# Computed affinity maturation of an antibody Fv against a helix-turn-helix regulator

## The starting design and its seat

The target is a helix-turn-helix transcriptional regulator from Betaproteobacteria, a member of a fold class that typically binds DNA. The binder is an antibody Fv. Every structure and every change in binding described here comes from a prediction model; none is measured at the bench.

Target sequence: METLTAAELLAALGHESRLSIFRLLVEAGPAGVTASAIGEGLGMAPATLSFHLAHLSRVGLIQGRKEGRFIRYATDYAAMDDLLAFLTRNCCQGSGDCLPRTRAADSIAKRRGSLQKTASRPGTPLTSETETP

Starting design: VH: DVQLQESGPSLVKPSQTLSLTCSVTGDSIKDDVGSWIRKFPGNRLEYMGFVLNSRIPHYNPSLKSRISITRDTSKNQYYLDLNSVTTEDTATYYCANSNKNYWGQGTLVTVSA VL: DIVLTQSPATLSVTPGNSVSLSCRASQSISDNLHWYQQKSHESPRLLIKYATTLLSGIPSRFSGSGSGTDFTLSINSVETEDFGMYFCQQKTPDTRTFGGGTKLEIK

Structure prediction before any mutation:
């Protein structure tokens, strides 16, 4: 990722409304959320929301997909991951030791080589919509 | 035409959990914001909370310790659970599809010994 | 929390006259103010969203104005079907609150 591209993404996120939209979509997962539901969840007027969605989409932080009469938006998780990687690459003179998450991830990755982490058990008390389409 | 209908007990004892179901017909709730609102005696309205898919619930802070709002898209239903009720929870309970502005007709729940 | 104060609590009017209902927010909510009507034994009905936008199917005698902290619902030439309760509501990312309501009744 080029520095100019990263600066453009960070500038887009440097607005309270756009950050709130982005965070909502990150939490919602790859299945995404319709524009109507985003507006209702954030209490944001349709014209204001459309303006900010267009900006986030133009810089590549989110993607819109037309589904019948609706547009569904989702975070571009690859773009988000690339931005995070850009911000943290070569940290600590290339050692990575100053990032608590990197050290924890290395420990987890070593343990995960033998892990058989079970998904949610059928015994979950309630049927829930934990999966996104 | 979208219709919402609340169902559940009309009488609940203090300290118990109030559980209500909102059944939606005429459209899928998959993309909607499901909300619960109650009207107290004396015509005061209180917004209780909403759910935007299973991962994004939002609750009125005054209820946050004892409320749960969930949904089941396969049954096309929203749910309200309110724990540890008191007589002050006596109200008419409404479910609503907030982003499409459809409301249920409401159900009166009385909390009494 | 954002408090919405509606005034007056009761407004008596002769049909054909015009009225204005007030809603004041304890802090700026921009245009995130919505007006509902609730008649006896009915569910609330949204009249106006985002301070000024009249919903489809609502008579043009209803209008909304204001921004920030002071909002007004106006009814030009009140009709007998307009009597009932009127509530304002605010929607922010953090909270959703209703005003205490104004009862519009026949004089």
């Amino acid at each position: 990722m080029e520095t100019l591209t990263a600066a453009e993404l960070l500038a887009a996120l440097g607005h309270e409304s756009r950050l709130s939209i982005f965070r909502l979509l990150v939490e919602a997962g790859p299945a995404g959320v319709t524009a109507s539901a985003i507006g209702e969840g954030l209490g944001m007027a349709p014209a204001t929301l459309s303006f900010h969605l267009a900006h986030l989409s133009r810089v590549g932080l989110i993607q819109g997909r037309k589904e019948g009469r609706f547009i569904r938006y989702a975070t571009d998780y690859a773009a988000m991951d690339d931005l995070l990687a850009f911000l943290t690459r070569n940290c600590c003179q290339g050692s990575g030791d100053c990032l608590p998450r990197t050290r924890a991830a290395d420990s987890i990755a070593k343990r995960r080589g033998s892990l058989q982490k079970t998904a949610s058990r059928p015994g979950t008390p309630l049927t829930s919509e934990t999966e996104t389409p | 035409d979208v219709q919402l209908q609340e169902s559940g007990p009309s009488l609940v004892k203090p300290s118990q959990t109030l559980s209500l179901t909102c059944s939606v017909t005429g459209d899928s709730i998959k993309d909607d914001v499901g909300s619960w609102i109650r009207k107290f005696p004396g015509n005061r309205l209180e917004y209780m909370g909403f759910v935007l898919n299973s991962r994004i619930p939002h609750y009125n802070p005054s209820l946050k310790s004892r409320i749960s709002i969930t949904r089941d898209t396969s049954k096309n239903q929203y749910y309200l659970d309110l724990n540890s009720v008191t007589t002050e929870d006596t109200a008419t309970y409404y479910c609503a599809n907030s982003n499409k502005n459809y409301w249920g007709q409401g159900t009166l729940v009385t909390v009494s010994a | 929390d954002i408090v919405l104060t509606q005034s007056p609590a009761t407004l008596s009017v002769t049909p054909g006259n015009s009225v204005s209902l007030s809603c004041r927010a304890s802090q700026s909510i921009s245009d995130n103010l919505h007006w509902y009507q609730q008649k006896s034994h009915e569910s609330p009905r949204l009249l106006i969203k985002y301070a000024t936008t009249l919903l489809s199917g609502i008579p043009s005698r209803f209008s909304g104005s204001g921004s920030g902290t002071d909002f007004t619902l106006s009814i030009n030439s009140v009709e007998t079907e307009d009597f009932g309760m009127y509530f304002c509501q605010q929607k922010t990312p953090d909270t959703r609150t209703f005003g205490g309501g104004t009862k519009l009744e026949i004089k």

Residues are numbered sequentially along each chain. In the modelled complex, heavy-chain Asp31 forms a salt bridge with the target's Arg72, while heavy-chain Leu52 and Ile56 sit against its helices at Leu24, Ala28 and Ala37. Light-chain Tyr50 covers target residues Met44 to Pro46, and light-chain Lys91 and Arg96 both pair with the target's Glu40.

## The light-chain contacts and the Glu40 region

The first candidate carries heavy-chain Phe50Leu and light-chain Tyr50Lys. Phe50 rests on the target's Gly41; Tyr50 lies against Met44, Ala45 and Pro46 and hydrogen-bonds to the backbone of Met44. The pair of mutations is predicted to make binding much weaker, and the parent stays. The model finds no reliable placement for either new residue. A likely reason is that lysine puts a charge where an aromatic ring covered a largely nonpolar patch.

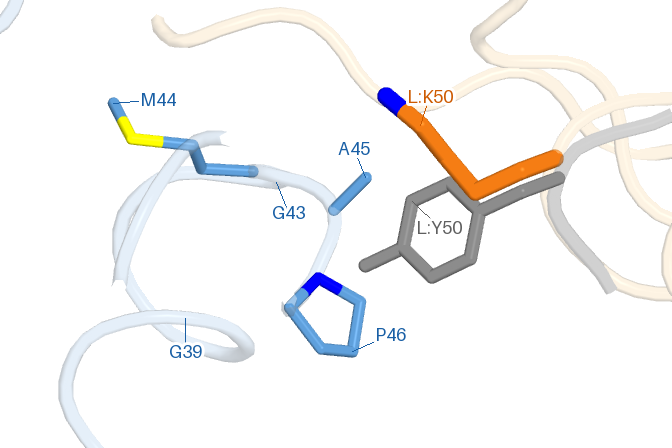
Light-chain Tyr50Lys laid onto the earlier design's pose, near target residues Gly39, Gly43, Met44, Ala45 and Pro46, with the old side chain gray, the new one orange and the target blue. Each close-up shows one of several predicted models, with close polar atoms joined by dashes; a bond that most other predictions lack is treated as absent in the text.

The next candidate combines heavy-chain Ser98Thr, beside the target's Glu40, with light-chain Pro93Glu, where proline touches the target's Leu42. Predicted binding is examined for the Ser98Thr/Pro93Glu variant, and the result is a large loss relative to the parent, which is kept. Neither new side chain is placed dependably, so the contacts do not show which mutation is responsible.

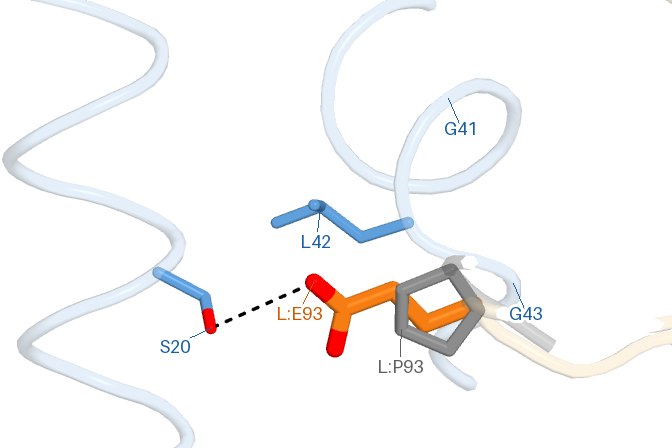
Light-chain Pro93Glu near target residues Ser20, Gly41, Leu42 and Gly43.

Heavy-chain Asn53Ser/Asn99Glu follows. Asn53 only brushes the target's Ala28, Val33 and Glu129, whereas Asn99 hydrogen-bonds to Ser36 and lies against Glu40. Versus the parent, this variant is probably much the weaker binder, and it is dropped. Its interface is not resolved with any certainty, but Glu99 would bring a negative charge close to the target's Glu40, and repulsion is a plausible cause.

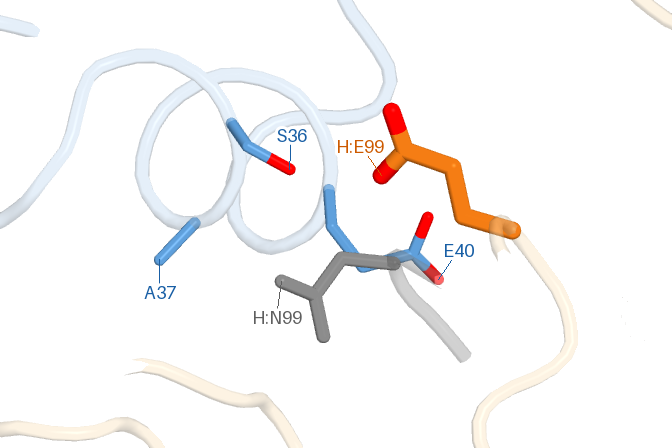
Heavy-chain Asn99Glu laid onto the earlier design's pose, near target residues Ser36, Ala37 and Glu40.

Heavy-chain Val33Ile/Ser98Asn enlarges two side chains that already touch the target: Val33 meets Ala37 and Glu40, and Ser98 meets Glu40. The model expects these mutations to make binding far weaker, so the parent is unchanged. No trustworthy contacts emerge; crowding by the added bulk may be to blame.

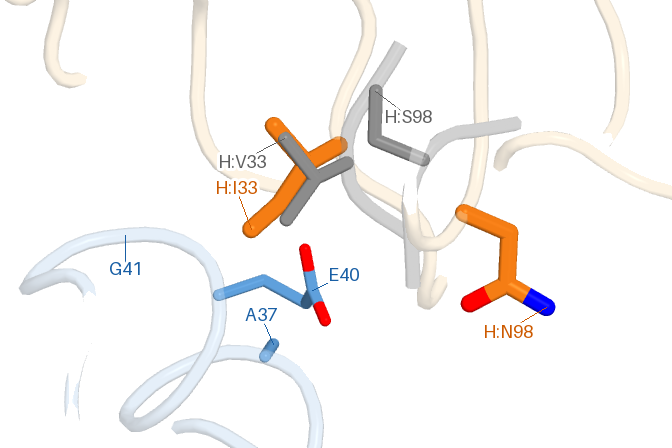
Heavy-chain Val33Ile and Ser98Asn near target residues Ala37, Glu40 and Gly41.

## The Arg72 pair and its neighbours

Four mutations come together in heavy-chain Asp31Arg/Ser54Asn and light-chain Tyr50Phe/Arg96Lys. Asp31 holds the salt bridge with the target's Arg72 and touches Thr34; Ser54 grazes Glu129. Tyr50 has the contacts described above, and Arg96 binds Glu40 through its charge and the backbone of Glu40 and Gly41 through hydrogen bonds. Predicted binding is examined for this variant, and the result is a heavy loss relative to the parent, which remains. The new contacts are undefined. Arg31 would set like charges against each other at Arg72, a probable contributor, though the other three mutations cannot be excluded.

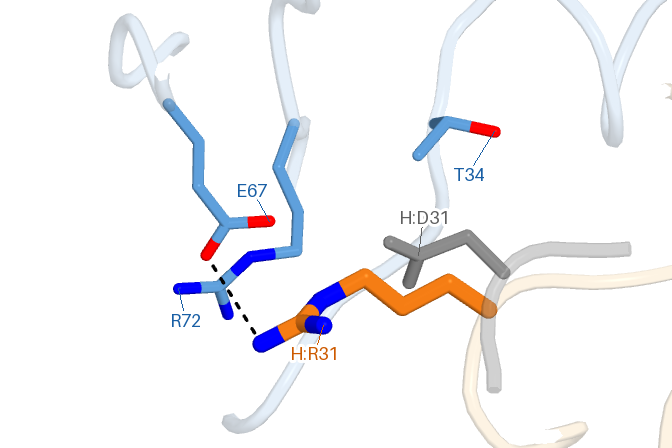
Heavy-chain Asp31Arg near target residues Thr34, Glu67 and Arg72.

The following candidate has heavy-chain Asp31Glu/Arg55Lys/Ser98Asn and light-chain Pro93Phe. Arg55 hydrogen-bonds to the backbone of the target's Ala28; the other three residues keep the roles already given. Versus the parent, the variant is probably a far weaker binder, and it goes no further. Again the model commits to no interface. Charge is conserved at positions 31 and 55, so a change of charge there cannot explain the result, and no single mutation can be blamed.

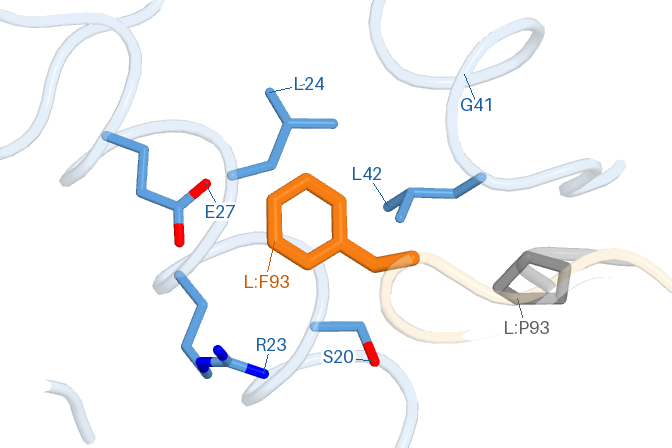
Light-chain Pro93Phe near target residues Ser20, Arg23, Leu24, Glu27, Gly41 and Leu42.

## CDR-H1, CDR-H2 and the facing light chain

Heavy-chain Gly34Trp/Arg55Tyr joins a glycine with no steady target contact to the arginine that reaches Ala28. These mutations make predicted binding stronger, and the variant becomes the parent. Yet neither Trp34 nor Tyr55 holds a steady contact. Heavy-chain Asn53 gains a hydrogen bond to the backbone of the target's Gly32, while Asp31, Val33 and Ser98 lose packing against Thr34, Ala37 and Glu40 respectively. The contacts do not account for the gain.

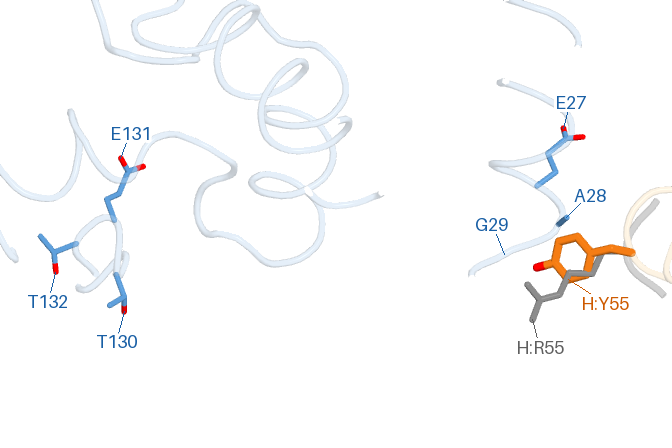
Heavy-chain Arg55Tyr near target residues Glu27, Ala28, Gly29, Thr130, Glu131 and Thr132.

From this parent, heavy-chain His58Arg changes a residue without a steady contact, and light-chain Tyr50Trp replaces the ring over Met44, Ala45 and Pro46. Predicted binding is examined for the His58Arg/Tyr50Trp variant, and the result is a gain over the parent, whose place it takes. The pose shifts. Arg58 forms a salt bridge with the target's Glu27, and Trp50 covers Gly43, Met44 and Ala45 without the old hydrogen bond. Hydrogen bonds from heavy-chain Asn53 and light-chain Asn32 to the target's backbone are also lost. The new pairing of opposite charges probably helps, although the two mutations are not separated.

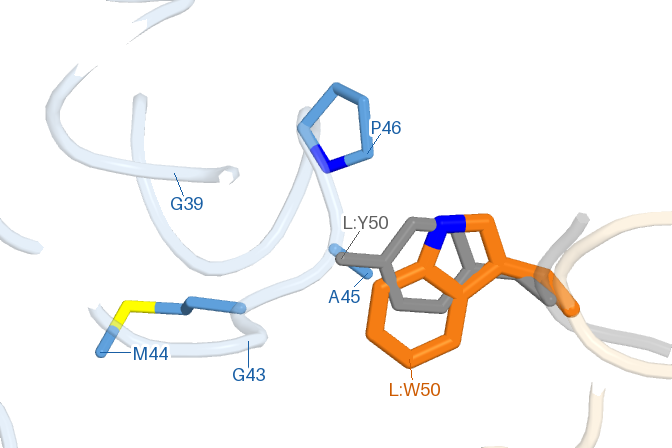
Light-chain Tyr50Trp near target residues Gly39, Gly43, Met44, Ala45 and Pro46.

Heavy-chain Asn53Tyr/Arg58Tyr/Ser98Lys and light-chain Asn32Leu are then tried together. Arg58 holds the Glu27 salt bridge; Asn53, Ser98 and Asn32 merely skim Ala28, Glu40 and Gly43. Versus the parent, the variant is probably a much weaker binder, and the parent stands. The model offers no dependable contacts, but tyrosine at 58 cannot supply the positive charge facing Glu27, which may contribute.

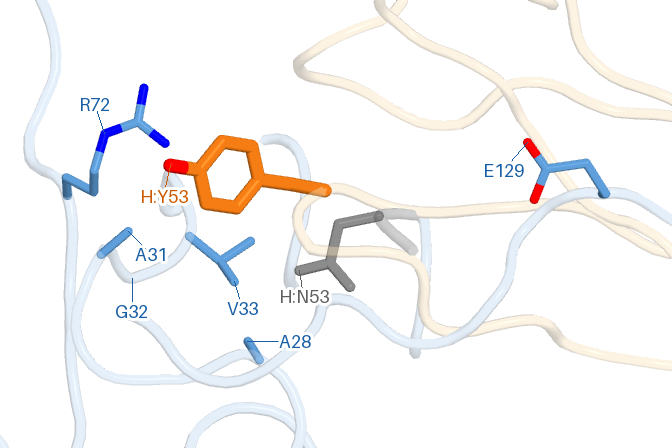
Heavy-chain Asn53Tyr near target residues Ala28, Ala31, Gly32, Val33, Arg72 and Glu129.

## The length of CDR-H2

The next candidate is heavy-chain Leu52Tyr/Ser54Thr/Tyr55Asp with light-chain Arg96Lys. Leu52 sits against the target's Leu24 and Val33, Ser54 and Tyr55 graze Glu129 and Glu27, and Arg96 retains its bonds at Glu40 and Gly41. The mutations make predicted binding no different, and the parent is retained. In a shifted pose, Tyr52 adds contact with Gly41 and Thr54 reaches Ala28, but Asp55 touches nothing steadily and Lys96 keeps only the hydrogen bond to the backbone of Gly41. Gains and losses may roughly cancel.

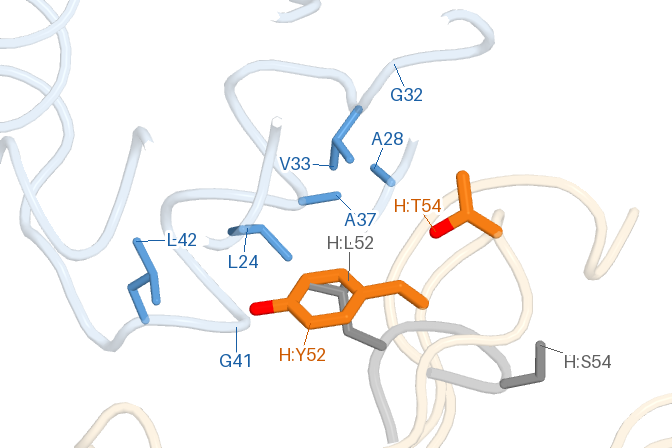
Heavy-chain Leu52Tyr and Ser54Thr near target residues Leu24, Ala28, Gly32, Val33, Ala37, Gly41 and Leu42.

Heavy-chain Ser54Pro/Tyr55Arg/Pro57Ile and light-chain Pro93Glu follow, with Ser54 and Tyr55 still loosely placed, Pro57 free of steady contact and Pro93 against Leu42. Predicted binding is examined for this variant, and the result is a gain over the parent, so it is carried forward. Pro54 now meets the target's Glu131, and Arg55, the starting residue restored, lies along Glu27 and Ala28. Glu93 still touches Leu42 and adds a backbone-to-backbone hydrogen bond; Ile57 makes no steady contact. Arginine's positive charge beside Glu27 is a reasonable partial explanation.

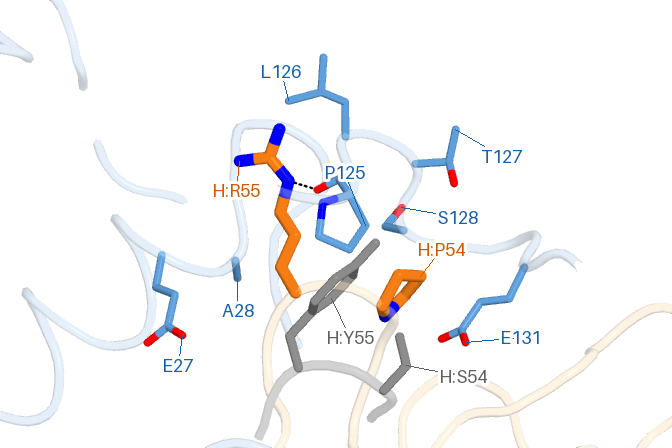
Heavy-chain Tyr55Arg and Ser54Pro near target residues Glu27, Ala28, Pro125, Leu126, Thr127, Ser128 and Glu131.

Heavy-chain Lys30Arg/Leu52Lys pairs a residue with no steady contact with the leucine now resting on Val33 and Ala37. Versus the parent, the variant is probably by far the weaker binder, and it is set aside. Its contacts cannot be read with assurance; placing a charge against these nonpolar residues is the likelier problem.

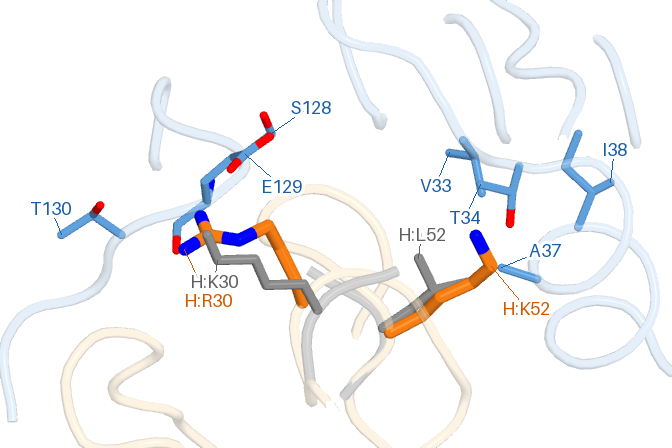
Heavy-chain Leu52Lys and Lys30Arg laid onto the earlier design's pose, near target residues Val33, Thr34, Ala37, Ile38, Ser128, Glu129 and Thr130.

Heavy-chain Ile56Val trims a side chain that touches the target's Leu24, Glu27 and Ala28, while light-chain Leu55Glu alters a residue without steady contact. Together they make predicted binding no different, and the parent stays. Val56 keeps all three contacts and Glu55 makes none, in keeping with parity. Heavy-chain Asn53 and Asn99 gain hydrogen bonds to the backbone of Ala28 and Ser36, without visible benefit.

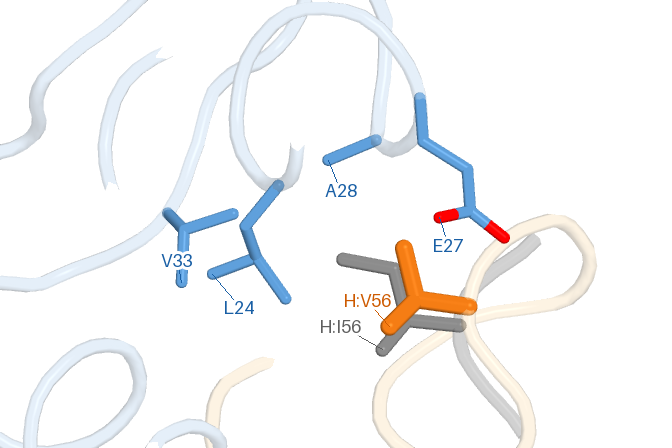
Heavy-chain Ile56Val near target residues Leu24, Glu27, Ala28 and Val33.

Heavy-chain Pro54Ile/Arg55Tyr and light-chain Thr92Ile/Arg96Phe alter the contacts with Glu131, with Glu27 and Ala28, a light touch on Gly41 and Leu42, and the bonds to Glu40 and Gly41. Predicted binding is examined for this variant, and the result is a large loss relative to the parent, which is kept. The pose moves: Ile54 still meets Glu131, but Tyr55 and Phe96 make only glancing contact and Ile92 none that lasts. Light-chain Asn32 regains its bond to the backbone of Gly43, while Glu93 loses Leu42. Phenylalanine cannot replace Arg96's charge pairing with Glu40, a probable part of the loss.

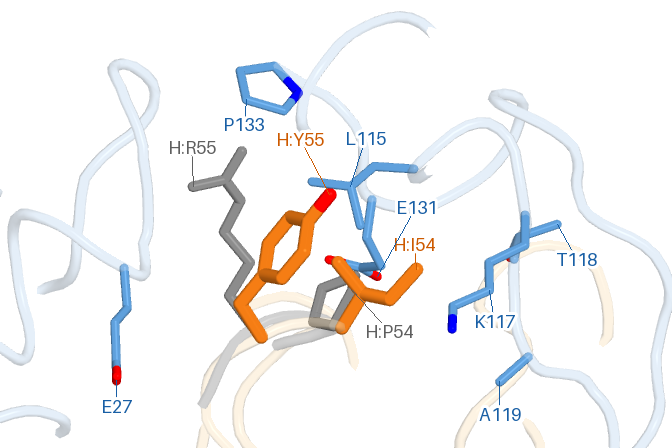
Heavy-chain Arg55Tyr and Pro54Ile, with the old binder laid onto the new pose, near target residues Glu27, Leu115, Lys117, Thr118, Ala119, Glu131 and Pro133.

## The overall best design and what the target wants

The best design overall is the parent left standing, the variant that introduced Pro54, Arg55, Ile57 and Glu93. It is predicted to bind far better than the start, from which it differs by heavy-chain Gly34Trp, Ser54Pro, Pro57Ile and His58Arg and light-chain Tyr50Trp and Pro93Glu.

Best design: VH: DVQLQESGPSLVKPSQTLSLTCSVTGDSIKDDVWSWIRKFPGNRLEYMGFVLNPRIIRYNPSLKSRISITRDTSKNQYYLDLNSVTTEDTATYYCANSNKNYWGQGTLVTVSA VL: DIVLTQSPATLSVTPGNSVSLSCRASQSISDNLHWYQQKSHESPRLLIKWATTLLSGIPSRFSGSGSGTDFTLSINSVETEDFGMYFCQQKTEDTRTFGGGTKLEIK

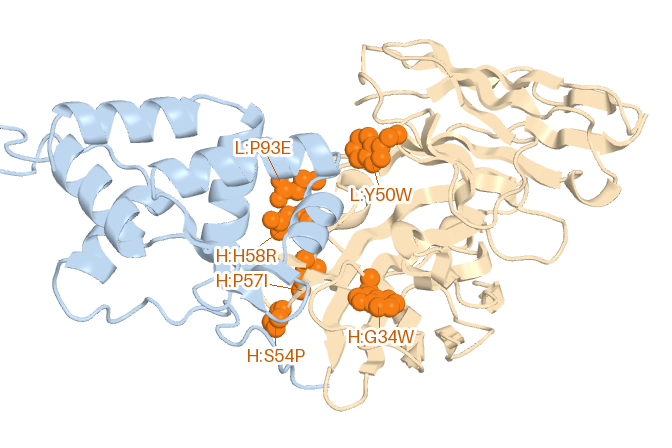
The whole final complex, with the target pale blue, the binder pale orange and the side chains that differ from the start shown as orange spheres.

The predictions favor a binder that matches two acidic sites on the target and covers the nonpolar surface between and beside them. At Glu27, heavy-chain Arg58 and Arg55 supply positive charge; at Glu40, light-chain Lys91 and Arg96 do so. Lysine at 96 is tolerated in one combination, while phenylalanine appears in a losing one. Heavy-chain Asp31 should stay acidic opposite Arg72, though Glu31 also appears in a losing group.

Heavy-chain positions 52 and 56 call for nonpolar or aromatic side chains: Leu or Tyr at 52, Ile or Val at 56. Light-chain position 50 appears to suit a broad aromatic residue, Trp above all. Heavy-chain Val33 and Ser98 are best left small, since every enlargement tried there falls in a losing candidate, always in company.

What to avoid, on this evidence, is a lysine within the nonpolar contacts or an acid beside Glu40 at heavy-chain position 99. Light-chain Glu93 shows why such advice stays provisional: it appears in both a losing and a winning combination, so its value seems to depend on its surroundings. The benefit of Trp34 and Ile57, which make no steady contact, remains unexplained.